Side-chain requirements for a minibinder against a Lupinus exonuclease domain

An exposed strand beside a helix poses a mixed chemical problem: a binder must satisfy backbone hydrogen bonds, cover hydrophobic side chains and accommodate charges of both signs. The target here, a 3'-5' exonuclease domain-containing protein from Lupinus, presents such a site to a 63-residue minibinder. All structures and binding changes described are a prediction model's estimates, not measurements.

Target sequence: MVLATVTNSPKVVDKWISETKPLSGQRLIVGLTTETVCQGNPALATLQLCVWNRCLIFELIHCSKIPMSLILFLYDPNNLFVGVGVADNVRKLKDKYSLYVSNTVDLATVANSEPPLKPKKGMMNMSFLRFLAKIVLNWDINEKPTNIVMSRWDNQSLSHEQIKYACADAFLSFEIARVWGKVIECYVRSKKN

Starting binder: MKPRRKLSVVTDDDDSPRLVLSDDDNTVIVPFTRGGARYLLIGDADEIDDDLLEEIEELLEEL

Computed backbone of the complex, before any changes:
């Protein structure tokens, strides 16, 4: 079971982060994803953060302010933020909200390192995140429907289906990185050299 | 391809938490609100056992 917390409230974000902050000597793995409004001028609408079975869906486009707890959480080098195409999400967070993420690993980059993982012919149409879920977790996860991908992520109240799929993306990113464990650690060490 | 069933429909009553089942992807959704925030418990219907049901019931009693 994954508990999704959907909010535009800085105080709710403060609480969620306070319940997730790492203990001394522990590295925290965080699944990081975003949703963007595709209609009109593209807008970064939501930020998803997943740790274990807890997923925050922060409605950036509807919040009154960015809480300091979130700024510090994203900037903390002890927190490792993971996702497919995570560099693009980090760029959008910086450009649109002045949110800086200090420590990231792109799961697609890890998959393309030693040895490279290549989709088989029957897997070429699946999203790379679902491909990794199949290869790393042995999970068959449904693709996000086009009507959800193209949905209004700036709606005042997200639908259950929007929340479910946004939560799934963040959770899969977390779980793949957790199960990969040593692979992620080896990749991080190799980049220092 | 393995077919999935739809088990239930979300109720109209926004003030009461409801157990929602989605047979299409075998997912359970338990929406609720607390302290001005929206929450969804999301899980695999096949992984629901008596211990998990008791945890869900305890959580719902706190509402």
């Amino acid at each position: 079971m994954v508990l999704a917390t959907v909010t535009n409230s800085p105080k709710v974000v403060d609480k969620w982060i306070s319940e997730t902050k790492p203990l001394s000597g522990q590295r925290l793995i965080v699944g990081l994803t975003t949703e963007t409004v595709c209609q009109g001028n593209p807008a970064l609408a939501t930020l998803q953060l997943c740790v274990w079975n807890r997923c925050l869906i922060f409605e950036l486009i509807h919040c009154s302010k960015i809480p300091m707890s979130l700024i510090l959480f994203l900037y903390d080098p002890n927190n490792l933020f993971v996702g497919v195409g995570v560099a693009d999400n980090v760029r959008k967070l910086k450009d649109k909200y002045s949110l800086y993420v200090s420590n990231t690993v792109d799961l697609a980059t890890v998959a393309n390192s030693e040895p490279p993982l290549k989709p088989k012919k029957g897997m070429m149409n699946m999203s790379f995140l679902r491909f990794l879920a199949k290869i790393v977790l042995n999970w068959d996860i449904n693709e996000k429907p086009t009507n959800i991908v193209m949905s209004r992520w700036d709606n005042q109240s997200l639908s259950h289906e929007q929340i479910k799929y946004a939560c799934a993306d963040a959770f899969l990113s977390f779980e793949i990185a957790r199960v990969w464990g040593k692979v992620i650690e080896c990749y991080v060490r190799s980049k220092k050299n | 391809m393995k077919p999935r069933r739809k088990l239930s429909v979300v109720t109209d009553d926004d003030d009461s938490p409801r157990l929602v089942l989605s047979d299409d992807d075998n997912t359970v959704i338990v929406p609720f609100t607390r302290g001005g925030a929206r929450y969804l418990l999301i899980g695999d219907a096949d992984e629901i056992d008596d211990d998990l049901l008791e945890e869900i019931e305890e959580l719902l009693e706190e509402l």

Initially, the binder's second strand runs along the target's N-terminal strand, with Arg38, Leu40 and Ile42 making backbone hydrogen bonds to target Val6, Ala4 and Val2, respectively. Between them, Tyr39 and Leu41 cover target Met1, Leu3 and Thr5, while binder Asp25 forms a salt bridge with Lys164 on the target helix. Each step mutates the incumbent, the best binder so far, and is judged against it.

The first step, Val9→Lys, improves the modelled interface and is carried forward. Neither side chain at this loop position keeps in contact with the target, so the contacts do not explain the gain.

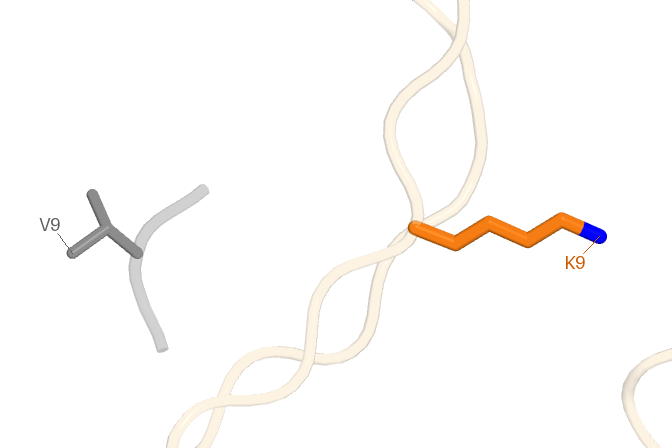
Val9→Lys, with the old binder laid onto the new pose, the old side chain gray and the new one orange; target residues, blue in close-ups, are too distant to appear. Each close-up shows one of several predicted models, with close polar atoms joined by dashes; the text counts only contacts that most of the models share.

Asp51→Glu leaves predicted binding about the same, and the incumbent stands. The mutation lengthens an acidic side chain in the binder's helix, where neither version engages the target.

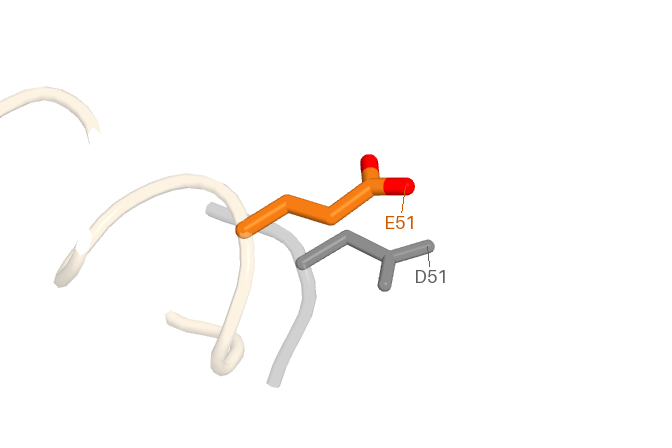
Asp51→Glu, with no target residue near enough to be drawn.

With Arg38→Ala, the design is predicted to bind worse. Besides pairing with target Val6, the arginine hydrogen-bonds to target Ser157 and the backbone of Leu158, tying the binder's strand to a neighbouring target loop. The variant cannot be placed confidently, plausibly because a methyl group has neither the reach nor the hydrogen-bond donors for that link.

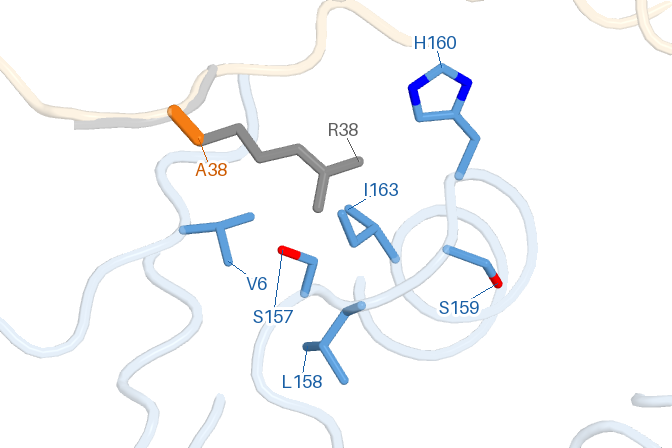
Arg38→Ala among target residues including Val6, Ser157 and Leu158.

Under Pro3→Val/Pro17→Ile/Pro31→Ala/Phe32→Val, the modelled interface deteriorates. The first two positions lie in loops without lasting target contact, whereas Pro31 and Phe32, in the first strand, rest against target His160 and Leu3. No reliable pose emerges. Smaller contact surfaces or the flexibility gained by removing prolines could be responsible, but the effects cannot be separated.

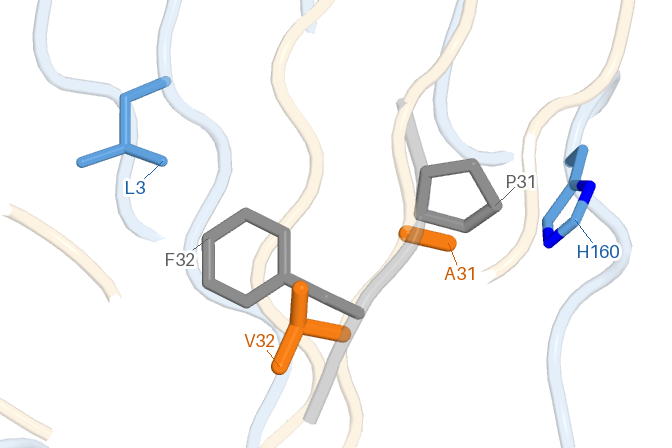
Pro31→Ala/Phe32→Val beside target Leu3 and His160.

Leu40→Asn gives worse predicted binding. The leucine sits midway along the paired strand, its backbone bonded to target Ala4 and its side chain against target His160 and Ile163. With asparagine the binder's position becomes uncertain, which suggests that a polar amide, costly to strip of water, cannot replace this hydrophobic contact.

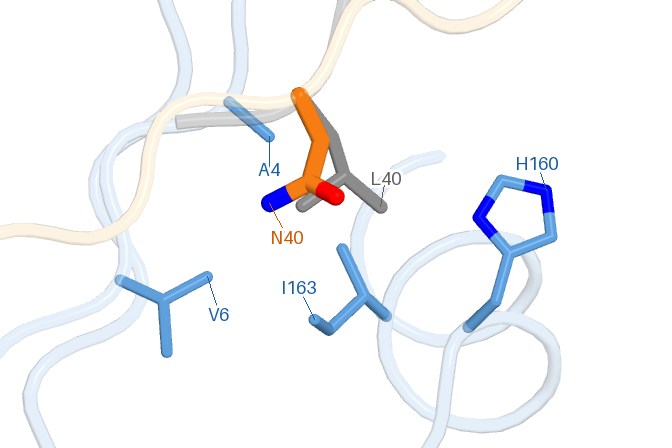
Leu40→Asn with target Ala4, Val6, His160 and Ile163.

The next step, Phe32→Val/Arg38→Glu/Tyr39→His/Leu41→Phe, is also predicted to bind worse. Val32 loses the contact with target Leu3. Glu38 keeps the backbone pairing but exchanges the bonds to target Ser157 and Leu158 for one to His160. His39 leaves target Leu3 and gains a hydrogen bond to Thr5, while Phe41 covers target Met1 as well as Leu3. Losing the arginine is a reasonable suspect, given the alanine result, although it is not isolated here.

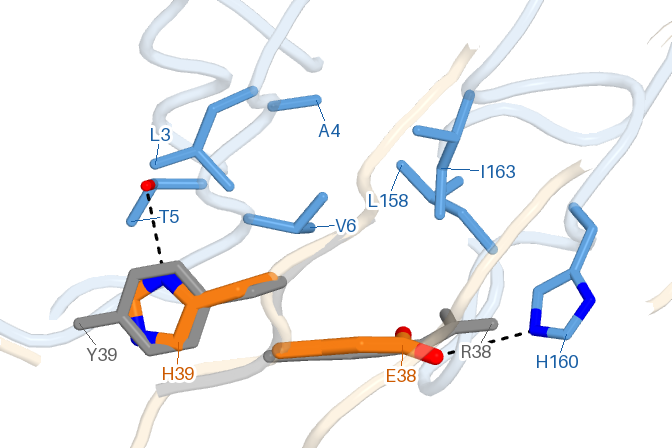
Arg38→Glu/Tyr39→His near target residues including Thr5, Val6, Leu158 and His160.

Thr27→Ser makes the modelled interface deteriorate sharply. The threonine, in the first strand, lies against target Lys164, and the serine variant has no dependable placement. The missing methyl group may support packing or strand shape in this incumbent, but the contact alone hardly explains so large a loss.

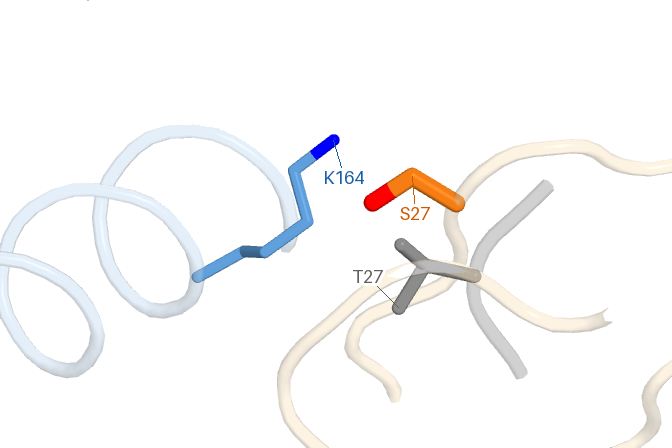
Thr27→Ser beside target Lys164, with the variant laid onto the earlier design's pose.

Asn26→Asp/Leu41→Phe/Leu59→Lys is predicted to bind better and becomes the incumbent. Loop position 26, previously unengaged, now grazes target Asn142. Phe41 meets target Leu3 as the leucine did, helix position 59 has no persistent contact before or after, and binder Ser22 loses a hydrogen bond to target Lys164. Extra negative charge near that lysine or a broader hydrophobic face might help, but the contacts identify no clear cause.

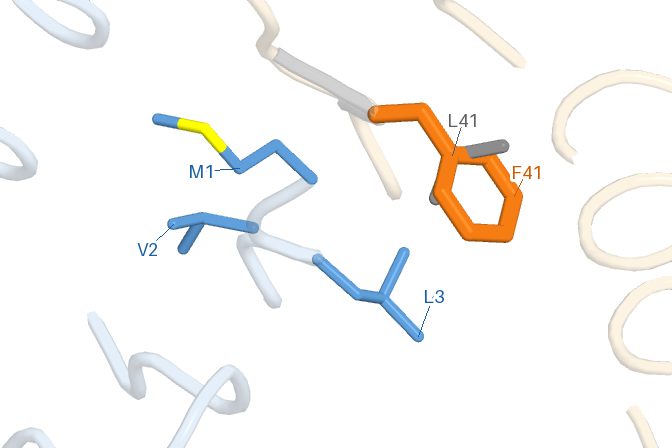
Leu41→Phe with target Met1, Val2 and Leu3.

With Gly43→Val, the modelled interface improves again, and the valine is kept. Glycine only brushes target Met1, whereas valine settles against it, joined by Ile56 and Lys59 from the binder's helix. Binder Asp26 also gains a salt bridge to target Lys164, as Ile42 loses its contact with that residue. A branched, strand-favoring side chain probably both steadies the strand and helps enclose the methionine.

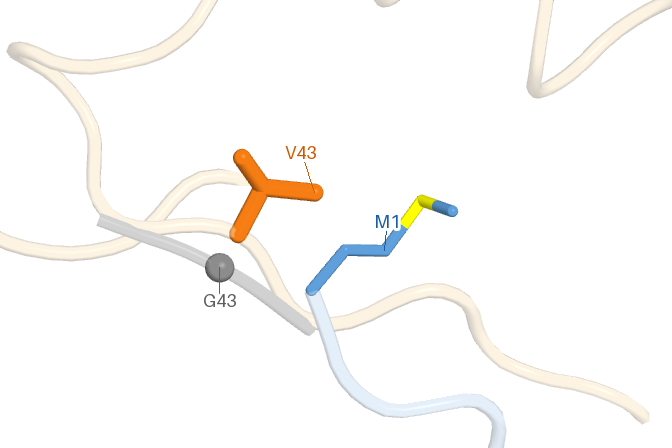
Gly43→Val beside target Met1.

Predicted binding is far worse for Ser22→Ala/Gly35→Ala/Arg38→Phe/Phe41→Tyr. In the incumbent, loop residues Ser22 and Gly35 touch target Lys164 and, faintly, Val12, while Phe41 covers target Met1 and Leu3. The variant yields no trustworthy pose. Phenylalanine cannot reproduce the side-chain hydrogen bonds of Arg38, a likely cost, though the other mutations may contribute.

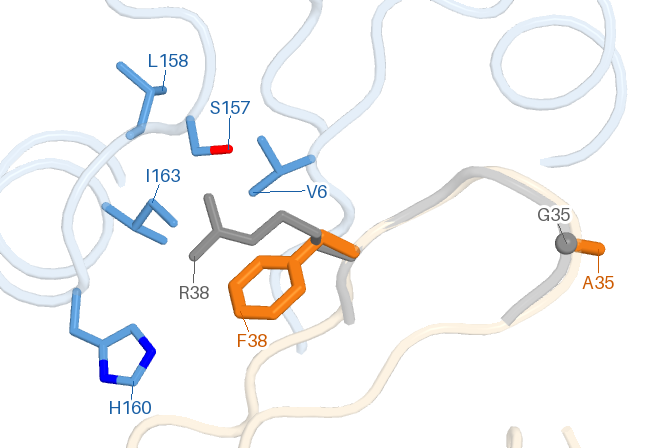
Arg38→Phe/Gly35→Ala near target residues including Val6, Ser157 and Leu158.

Tyr39→His/Phe41→Tyr/Ile48→Phe/Leu60→Ile improves the modelled interface, and all four mutations are retained. Where Tyr39 lay across target Leu3 and Thr5, His39 both touches and hydrogen-bonds to Thr5, a suitable pairing of polar groups. Tyr41 still covers target Met1 and Leu3, and binder positions 48 and 60 remain off the interface. Elsewhere, binder Phe32 regains target Leu3 and Leu52 loses its packing against target Met1. The new hydrogen bond may contribute, but His39 also appeared in an earlier rejected combination.

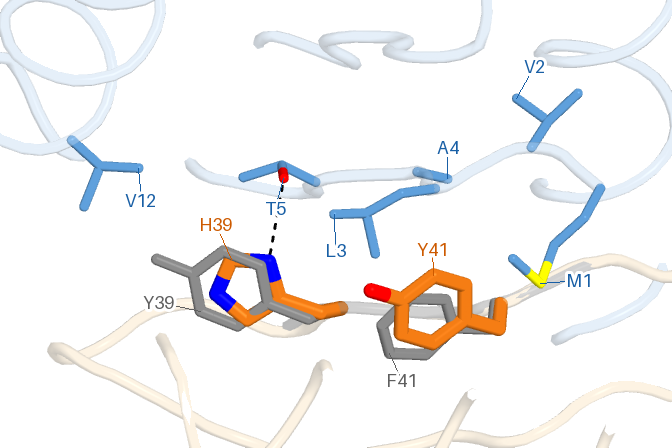
Tyr39→His/Phe41→Tyr along target residues including Met1, Leu3 and Thr5.

Ser22→Glu is predicted to bind worse. The serine lies against target Lys164, but glutamate merely skims target His160. Although binder Ile42 recovers its contact with the lysine, Asp26 loses its salt bridge there, and Asp23 loses a backbone hydrogen bond to target Glu161. A further, longer acid seems to disturb an already acidic loop.

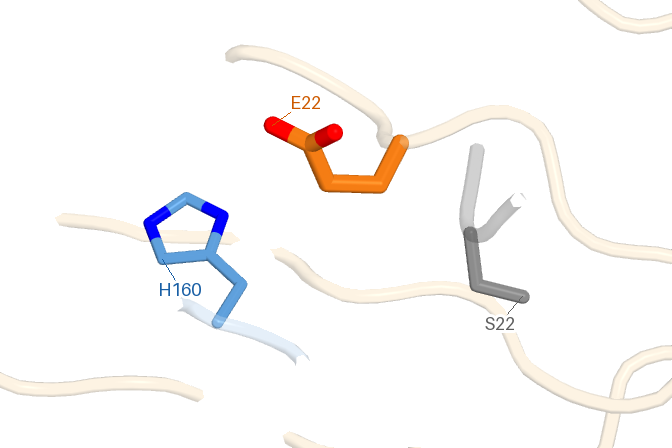
Ser22→Glu near target His160, with the old binder laid onto the new pose.

After Asp24→Gln/Tyr41→Phe/Ile56→Trp, the modelled interface deteriorates greatly. Loop residue Asp24 hydrogen-bonds to target Asn142 and forms a salt bridge with Lys164, whereas neutral glutamine makes only a backbone hydrogen bond with Asn142. Binder Asp25 and Ile42 take up contacts with the lysine, but Ser22 leaves it and Asp23 loses its bond to target Glu161. Trp56 gives up the contact with target Met1, while Phe41 preserves the tyrosine's contacts. The rearranged loop and the bulky tryptophan are both plausible causes.

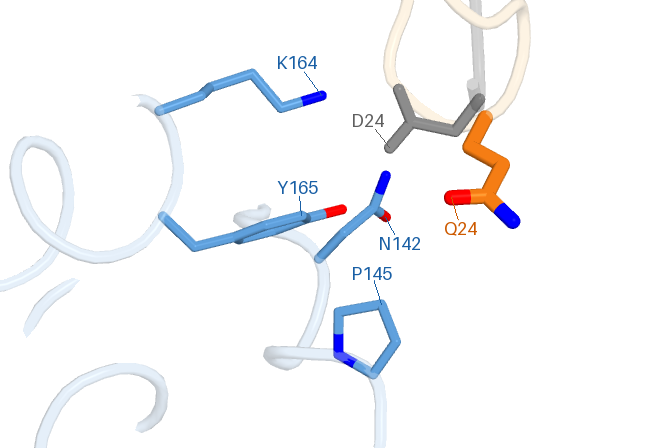
Asp24→Gln with target Asn142, Pro145, Lys164 and Tyr165.

Val20→Ser/Ala37→Ile/Ile42→Tyr is likewise predicted to bind far worse. Loop residue Val20 has only a glancing contact with target His160, while Ala37 and Ile42, toward opposite ends of the paired strand, fit against target Val12 and Cys167. The variant's placement is unresolved. Enlarging either strand residue may crowd the pairing, though neither is tested alone.

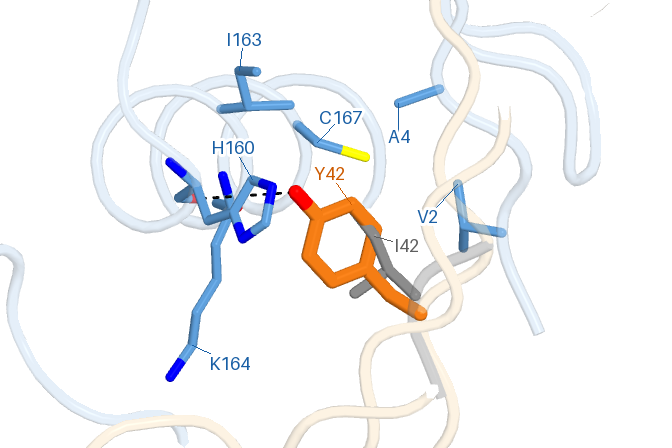
Ile42→Tyr among target residues including Val2, Lys164 and Cys167.

On its own, Tyr41→Phe makes no appreciable difference to predicted binding, so tyrosine stays. Both rings cover target Met1 and Leu3, and binder Leu52 returns to the methionine. The hydroxyl appears dispensable, which points to the mutations at 24 and 56, singly or together, as the source of the loss two steps earlier.

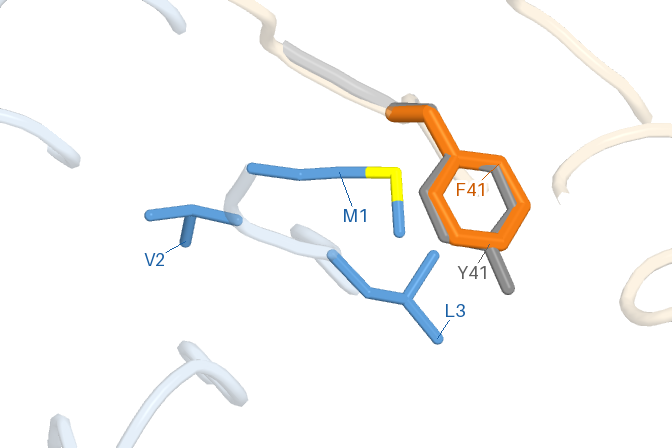
Tyr41→Phe with target Met1, Val2 and Leu3.

The modelled interface holds level with Leu52→Ile, which is not adopted. Either isomer at this helix position only just reaches target Met1, and a new contact between binder Glu55 and that methionine brings no evident benefit.

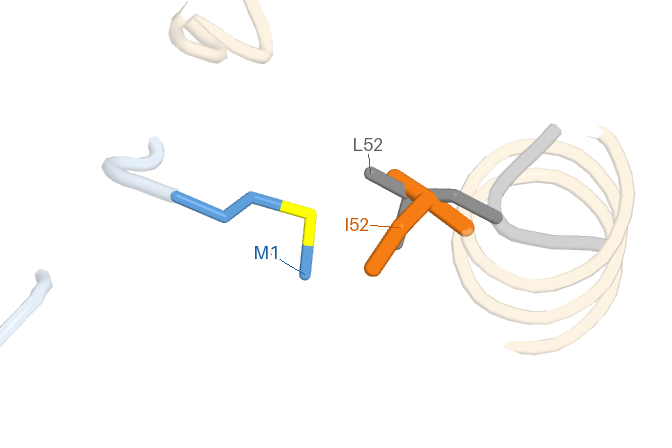
Leu52→Ile beside target Met1.

Ser16→Asn/Asp23→Glu/Thr27→Ser/Leu52→Ile is predicted to bind about as well as the incumbent, which remains. Position 16 stays off the interface and position 52 stays marginal. Glu23 keeps the backbone hydrogen bond and packing with target Glu161, along with the closeness of like charges. Ser27 has less contact with target Lys164 than threonine, while binder Ile42 reaches that lysine and Asp24 gains a hydrogen bond to target Tyr165. The earlier cost of Thr27→Ser thus seems to depend on the surrounding sequence.

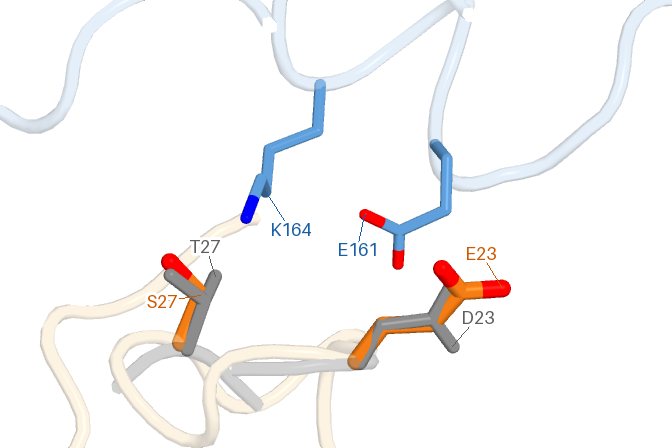
Asp23→Glu/Thr27→Ser with target Glu161 and Lys164.

The best design overall carries Val9→Lys/Asn26→Asp/Tyr39→His/Leu41→Tyr/Gly43→Val/Ile48→Phe/Leu59→Lys/Leu60→Ile. It is predicted to bind far better than the starting binder, with a confidently modelled interface.

Final binder: MKPRRKLSKVTDDDDSPRLVLSDDDDTVIVPFTRGGARHLYIVDADEFDDDLLEEIEEKIEEL

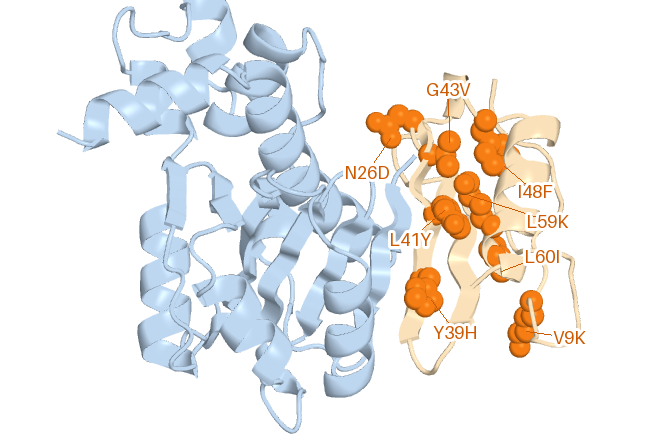
The final complex, with the target pale blue, the binder pale orange and side chains that differ from the start as orange spheres.

The predictions favor a binder whose residues 37 to 43 pair with the target's N-terminal strand. The preferred arrangement has arginine at 38 to bond with target Ser157 and Leu158, hydrophobic leucine at 40 against target His160 and Ile163, and isoleucine at 42 against target Cys167. Histidine at 39 suits target Thr5, and either phenylalanine or tyrosine at 41 covers target Met1 and Leu3. Valine is favored over glycine at 43, where it surrounds the methionine together with binder Ile56 and Lys59. In the first strand, Ile29 and Pro31 meet target His160 and Phe32 meets target Leu3, while loop aspartates at 24 and 26 engage target Asn142 and Lys164.

The same predictions argue against replacing binder Arg38, putting a polar amide at 40 or adding glutamate at 22, and they make threonine the safer choice at 27. With less certainty, because these mutations come in groups, they also discourage neutralizing binder Asp24, shrinking residues 31 and 32, and adding bulk at 37, 42 or 56.